A leucine on one strand of the target, a DUF3846 domain-containing protein from Streptomyces, met the starting nanobody in two ways: its side chain lay against the binder's CDR2 loop, and its backbone paired with CDR3. All structures and binding effects described here came from computation, so they are plausible estimates rather than measurements.

Target sequence: MPPITIASSDDHRFALIIQPTGAFRLLAWLPVSTPHHALCCDTARPVDLTTTLTLWIDQDAAAYGEKPNRAAHGLIQLYRPAPLPYVGNVVLTGTPDSDGTAAGLSRPQALALIDLYLDTATVGLMPRPRS

Starting nanobody: QWQLVESGGGLVQAGGSLRLSCTASGRTDSIGSAGWYRQTAGNEREWVAYIFLEDFILYADSVKGRFTISRDNAKNTVYLQMNSLKPEDTAVYYCAALLDAGVFPINLDNIDSWGQGTPVTVSS

Predicted starting complex, target first:
């Protein structure tokens, strides 16, 4: 039996964007939030990673000259092997409901995901030498 | 850009504690996100702790459980409480800040402002 949610209706308020540079951003995920607005694209395509975690991509990012997201590729490979990195920014949310509406991540989900991302992207965390 | 001023460094014996402060001035904007980095001679600057969205705090594995980052928005100041210090913590500590509250910078070239650094020496 699933436990009663103590932090109930406010718990799923986040999304995670990972940029091709490796930088990441946490977004407030409101009821009106949509993946295509977060990606600044016309159509966001979902890729299910788990029963509670969905990746969103801009299916047209390569056509607009965006870079491969090698930083996110390492994280994504832990869930679902893919031969090539997705292109452009990627957005991580909870799994969409039956209407296709993207749920937010809970705070514990977001923290766990960030910790895992930082472990897989440690090369990108090293500062560049300054001349 | 902000002028970031660190203070609180110094010499301390192993097992001791220090509290670093970083105060931002020179702009009307508040710091959006901020963190602490450290550097030893001949090595690259390494991430130590970062705070963003006020609710999210990240630590490097080497300092988890010993260091605590916090901020006081009214004073535009970020703190690093360093407990149970080890000789390996010896470094120059730098404060870094960004306008964007939601971003964790991977490439340090994207950091908006750095402090001048405050030396910390932990003797055995």
């Amino acid at each position: 039996m699933p436990p009663i949610t103590i932090a109930s209706s406010d718990d799923h308020r986040f999304a995670l964007i990972i940029q091709p540079t490796g930088a990441f951003r946490l977004l407030a995920w409101l009821p009106v939030s949509t993946p295509h607005h977060a990606l600044c694209c016309d159509t966001a395509r979902p890729v299910d990673l788990t029963t509670t975690l969905t990746l969103w991509i801009d299916q047209d990012a390569a056509a607009y000259g965006e870079k491969p997201n090698r930083a996110a590729h390492g994280l994504i490979q832990l869930y679902r092997p893919a031969p090539l990195p997705y292109v452009g920014n990627v957005v991580l949310t909870g799994t969409p409901d039956s209407d296709g509406t993207a749920a937010g991540l809970s705070r514990p989900q977001a923290l766990a995901l960030i910790d895992l991302y930082l472990d897989t992207a440690t090369v990108g965390l090293m500062p560049r030498p300054r001349s | 850009q902000w002028q970031l001023v660190e203070s609180g460094g110094g010499l301390v014996q192993a097992g001791g504690s220090l509290r670093l402060s970083c105060t931002a001035s020179g702009r009307t904007d508040s710091i959006g996100s901020a963190g602490w980095y450290r550097q030893t001679a001949g090595n690259e600057r390494e991430w130590v702790a970062y705070i963003f969205l006020e609710d999210f705090i990240l630590y490097a594995d080497s300092v988890k459980g010993r260091f605590t980052i916090s901020r006081d928005n009214a004073k535009n100041t970020v703190y690093l409480q360093m407990n149970s210090l080890k000789p390996e913590d010896t470094a120059v500590y730098y404060c870094a800040a960004l306008l964007d509250a939601g971003v964790f910078p991977i490439n340090l070239d994207n950091i908006d402002s750095w402090g001048q650094g405050t030396p910390v020496t932990v003797s055995s």

Residues are numbered sequentially along each chain, not by an antibody scheme. Each variant made one substitution in the running best, which changed only where stated.

## Variant 1: position 56

The substitution was F to I at position 56 in CDR2, where the ring had rested on target F14, L26, R107, A110 and L111. Put simply, the binder was predicted to stick about as tightly as before. I56 reached only target L26, but the pose shifted and binder I106 met target V123, which may have offset the loss.

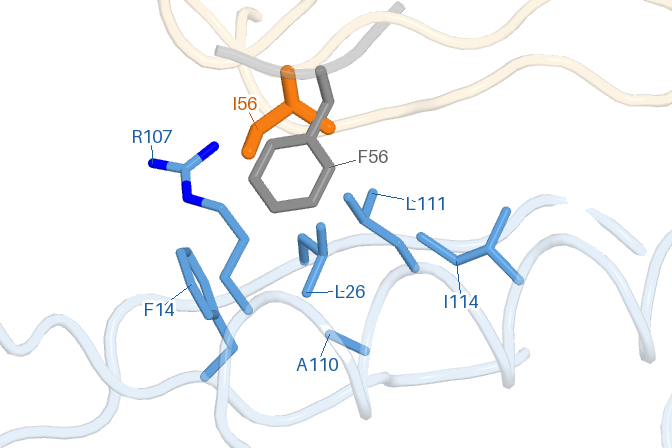
F to I at position 56, with the old side chain gray, the new one orange, and target F14, L26, R107, A110, L111 and I114 blue. Each close-up shows one of several predicted models, with close polar atoms joined by dashes; some don't hold up in repeat predictions, and the text doesn't count them.

## Variant 2: position 108

In CDR3, L to P at position 108 replaced a side chain that lay against target P127. Relative to the running best, this seemed to disfavor complex formation in the prediction. No reliable pose emerged; proline may have restricted the loop's shape.

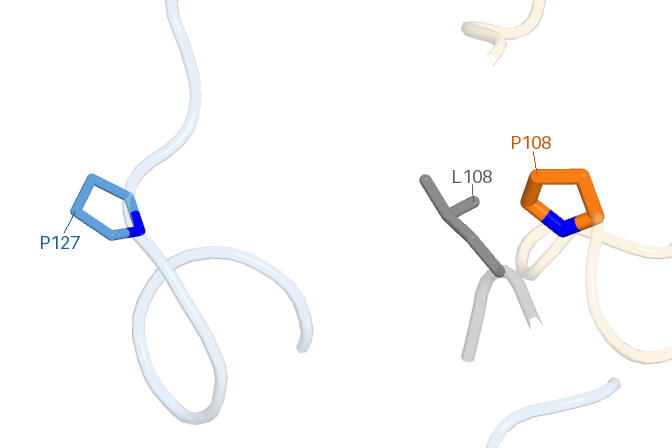
L to P at position 108, beside target P127.

## Variant 3: position 102

The binder was changed by G to Y at position 102, a CDR3 residue whose backbone hydrogen-bonded to that of target L26. Predicted binding was impaired. The binder could not be placed with confidence, perhaps because a bulky side chain suited this close backbone approach poorly.

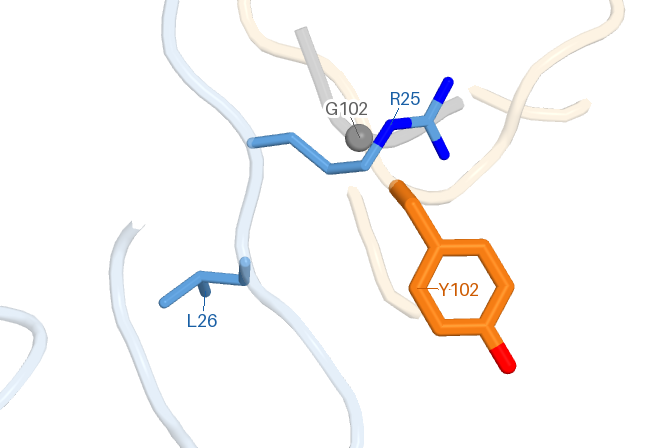
G to Y at position 102, with target R25 and L26.

## Variant 4: position 109

This variant carried D to Y at position 109 in CDR3, where aspartate had formed a salt bridge with target R130. The binder was expected to stick less tightly. Its pose was uncertain, and either the lost charge or the added bulk could have been responsible.

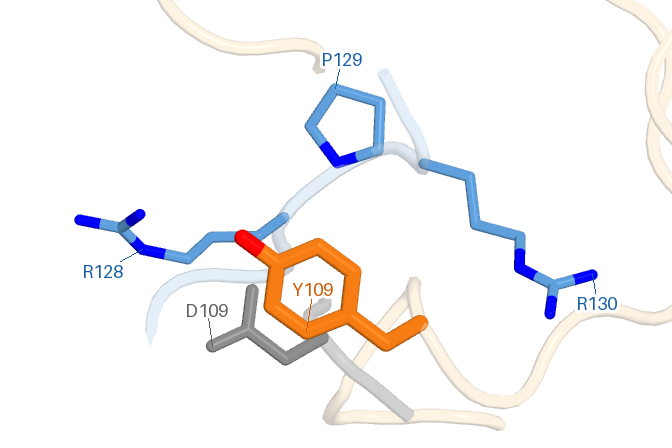
D to Y at position 109, with target R128, P129 and R130.

## Variant 5: position 57

In CDR2, I to P at position 57 replaced a residue with no consistent target contact. Relative to the running best, the substitution was predicted to favor complex formation strongly, and it was carried forward. P57 only grazed target R107 and L111, but binder L53 now met target F14, and binder K64 formed a salt bridge with target D115. Proline probably acted indirectly, holding the loop in a shape that suited its neighbors.

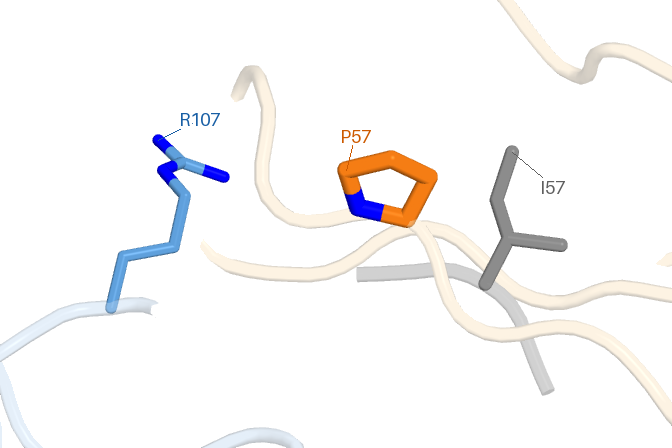
I to P at position 57, near target R107.

## Variant 6: position 104

The binder was changed by F to K at position 104, whose CDR3 ring had leaned on target F24. What followed was weaker computed binding. K104 found no lasting contact, the pose moved, and binder L58 met target F24 instead. A charged, flexible chain was presumably a poor partner for that aromatic surface.

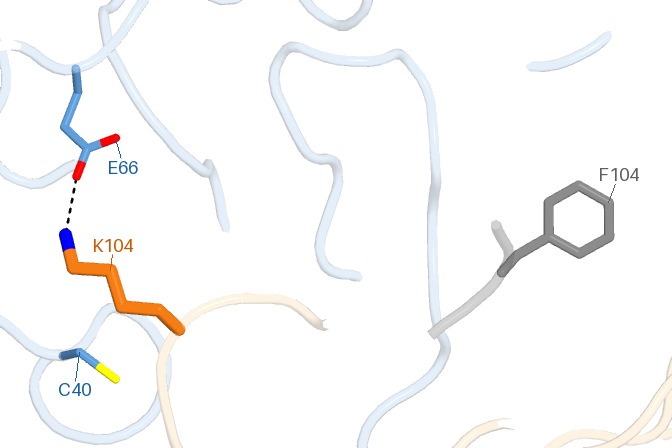
F to K at position 104, with the old binder laid onto the new pose and target C40 and E66 drawn.

## Variant 7: position 53

The substitution was L to Y at position 53 in CDR2, where leucine had touched target F14 and L26. Put simply, it made the modelled binder stick more tightly, and it was kept. Y53 still lay against target L26 and also hydrogen-bonded to its backbone. Combining nonpolar contact with a polar bond likely explained the gain.

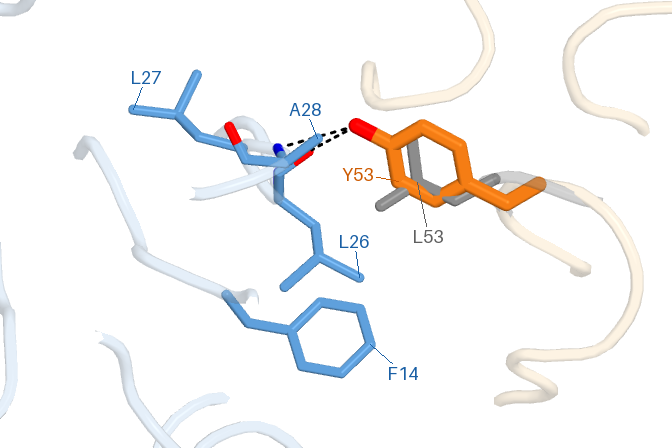
L to Y at position 53, with target F14, L26, L27 and A28.

## Variant 8: position 58

In CDR2, L to I at position 58 altered a side chain resting on I114 in the target's helix. Relative to the running best, predicted complex formation was favored, and the substitution was carried forward. I58 had the same partner, so the contacts did not explain the gain; branching nearer the backbone may have fitted better.

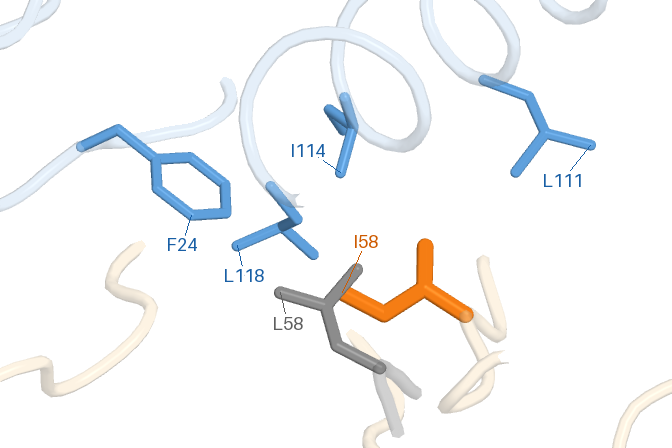
L to I at position 58, with target F24, L111, I114 and L118.

## Variant 9: position 102

The binder was changed by G to F at position 102, where glycine paired with the backbone of target L26. A large impairment in predicted binding followed. The hydrogen bond survived, leaving no explanation in the contacts. Since tyrosine had also fared poorly here, the loop probably relied on glycine's small size or backbone freedom.

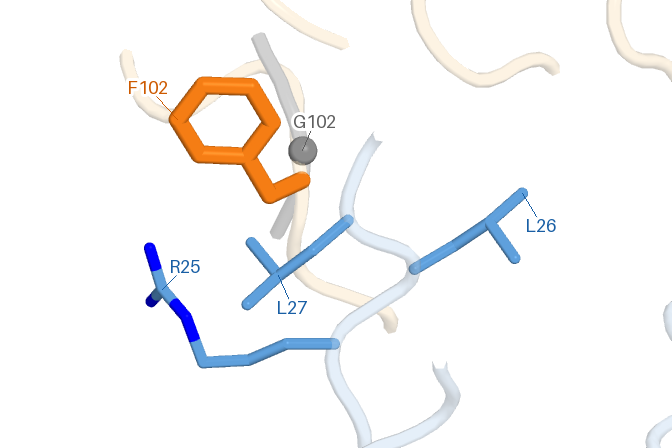
G to F at position 102, with target R25, L26 and L27.

## Variant 10: position 109

This variant carried D to E at position 109, which by now had no regular target partner. The binder was expected to stick much as before. E109 found no partner either, so lengthening the side chain while keeping its charge presumably mattered little.

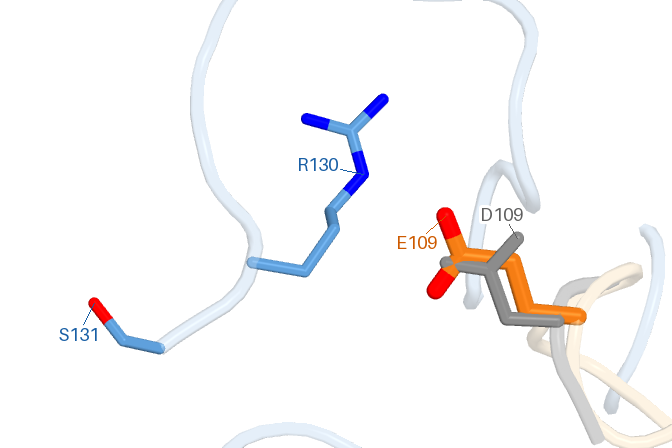
D to E at position 109, near target R130 and S131.

## Variant 11: position 56

F to I at position 56 was tried again, with the ring now touching target F14, L26, R107, A110, L111 and I114. Relative to the running best, it strongly disfavored the modelled complex. I56 retained target F14 and L26 but lost the helix. The ring apparently bridged strands and helix, and unlike in variant 1, no shift in pose offered compensation.

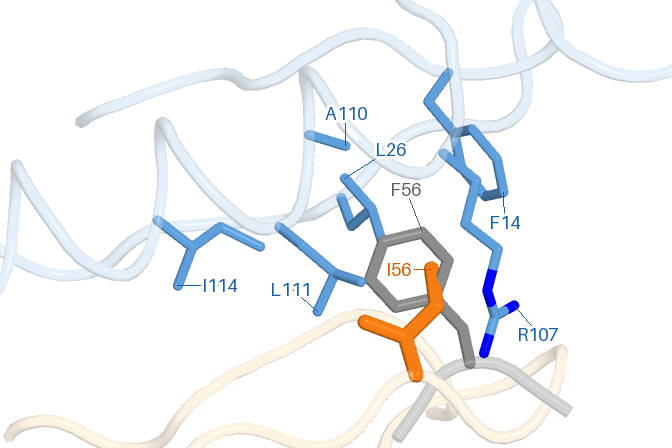
F to I at position 56, with target F14, L26, R107, A110, L111 and I114.

## Variant 12: position 52

The binder was changed by F to I at position 52, a CDR2 ring spanning target F24 and L26. Computed binding fell sharply. I52 reached only F24, which binder I58 now also touched. Isoleucine was probably too short to cover both strand residues.

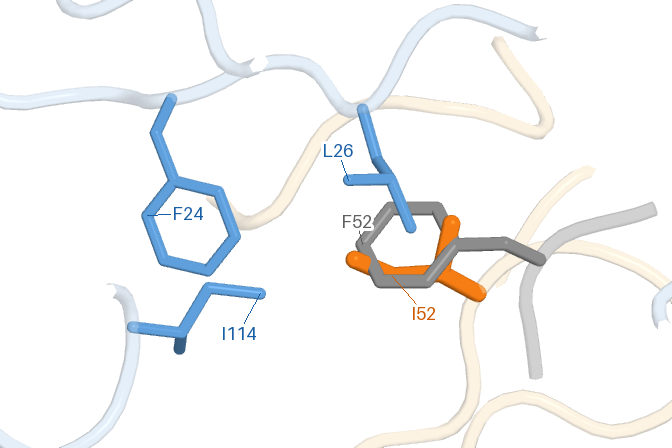
F to I at position 52, with target F24, L26 and I114.

## Variant 13: position 53

The substitution was Y to D at position 53, where tyrosine had touched target I6 and L26 and bonded to the latter's backbone. In short, the binder was predicted to hold less tightly. D53 made no persistent contact, and the pose shifted. A short, charged side chain likely supplied neither the reach nor the nonpolar surface.

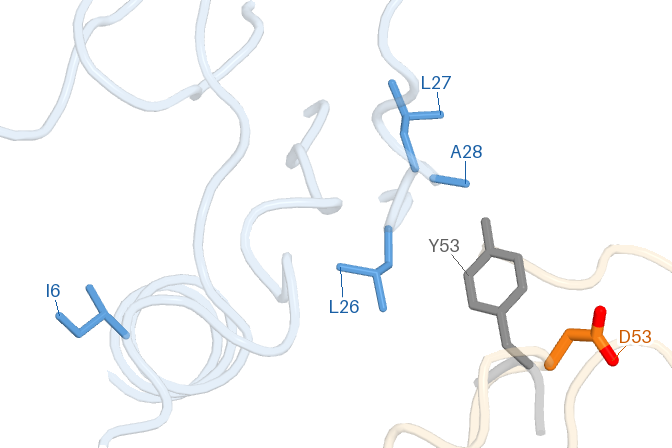
Y to D at position 53, with target I6, L26, L27 and A28.

## Variant 14: position 100

In CDR3, D to N at position 100 replaced the salt-bridge partner of target R25. Relative to the running best, this was computed to disfavor complex formation. N100 had no stable contact despite its similar size, suggesting that the negative charge mattered.

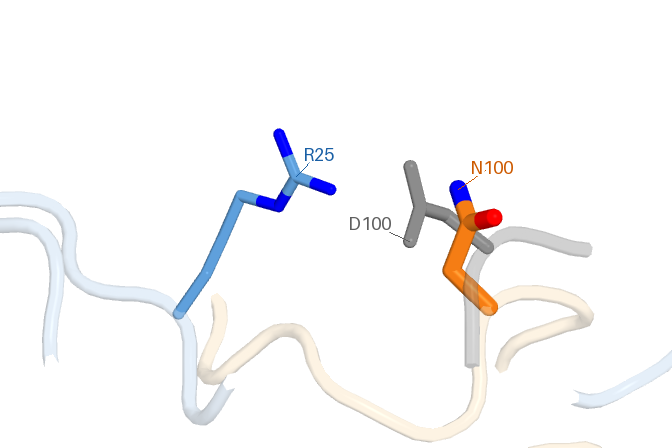
D to N at position 100, beside target R25.

## Variant 15: position 58

The binder was changed by I to M at position 58, which had sat against target I114. Predicted binding was greatly impaired. M58 touched target L111 and I114, and binder D55 gained a salt bridge with target R107, but binder F56 lost target I114. The longer chain may have displaced that ring, costing more than the new contacts returned.

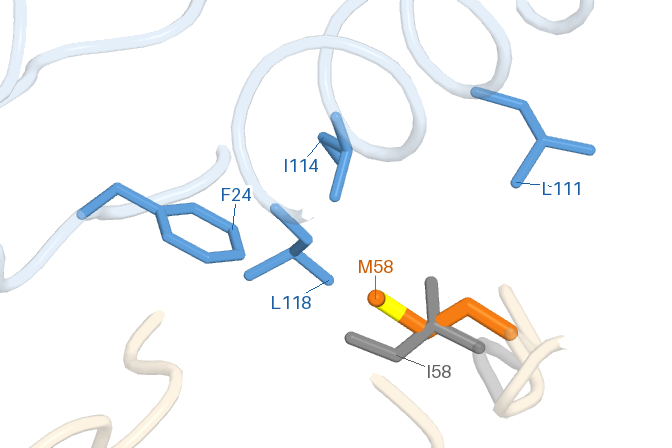
I to M at position 58, with target F24, L111, I114 and L118.

## What the predictions favored

The overall best was variant 8, which combined Y53, P57 and I58 and was predicted to bind far better than the start.

Its sequence: QWQLVESGGGLVQAGGSLRLSCTASGRTDSIGSAGWYRQTAGNEREWVAYIFYEDFPIYADSVKGRFTISRDNAKNTVYLQMNSLKPEDTAVYYCAALLDAGVFPINLDNIDSWGQGTPVTVSS

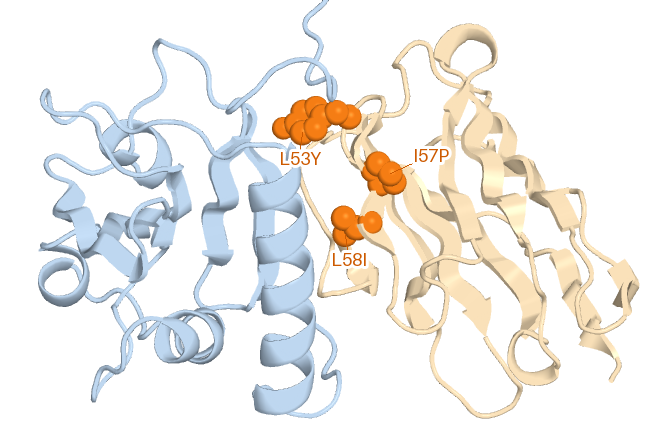
The whole final complex, with the target pale blue, the binder pale orange, and side chains that differ from the start as orange spheres.

The predictions favored a largely nonpolar CDR2 spanning the target's strands and helix. That meant binder F52 over target F24 and L26, binder F56 reaching from strands to helix, and binder Y53 both touching and hydrogen-bonding to target L26. Proline at position 57 probably shaped the loop, and isoleucine at position 58 best suited target I114.

In CDR3, they favored glycine at position 102 and an aromatic ring at position 104, whose backbones paired with target L26 and F24 respectively, plus a negative charge at position 100 facing target R25. Framework E44 and K64 formed salt bridges with target R130 and D115, although neither position was varied.

The predictions argued against smaller aliphatic side chains at positions 52 and 56 in the final setting, aspartate at 53, methionine at 58, loss of charge at 100, rings at 102 and lysine at 104. In the starting design they also disfavored proline at 108 and tyrosine at 109.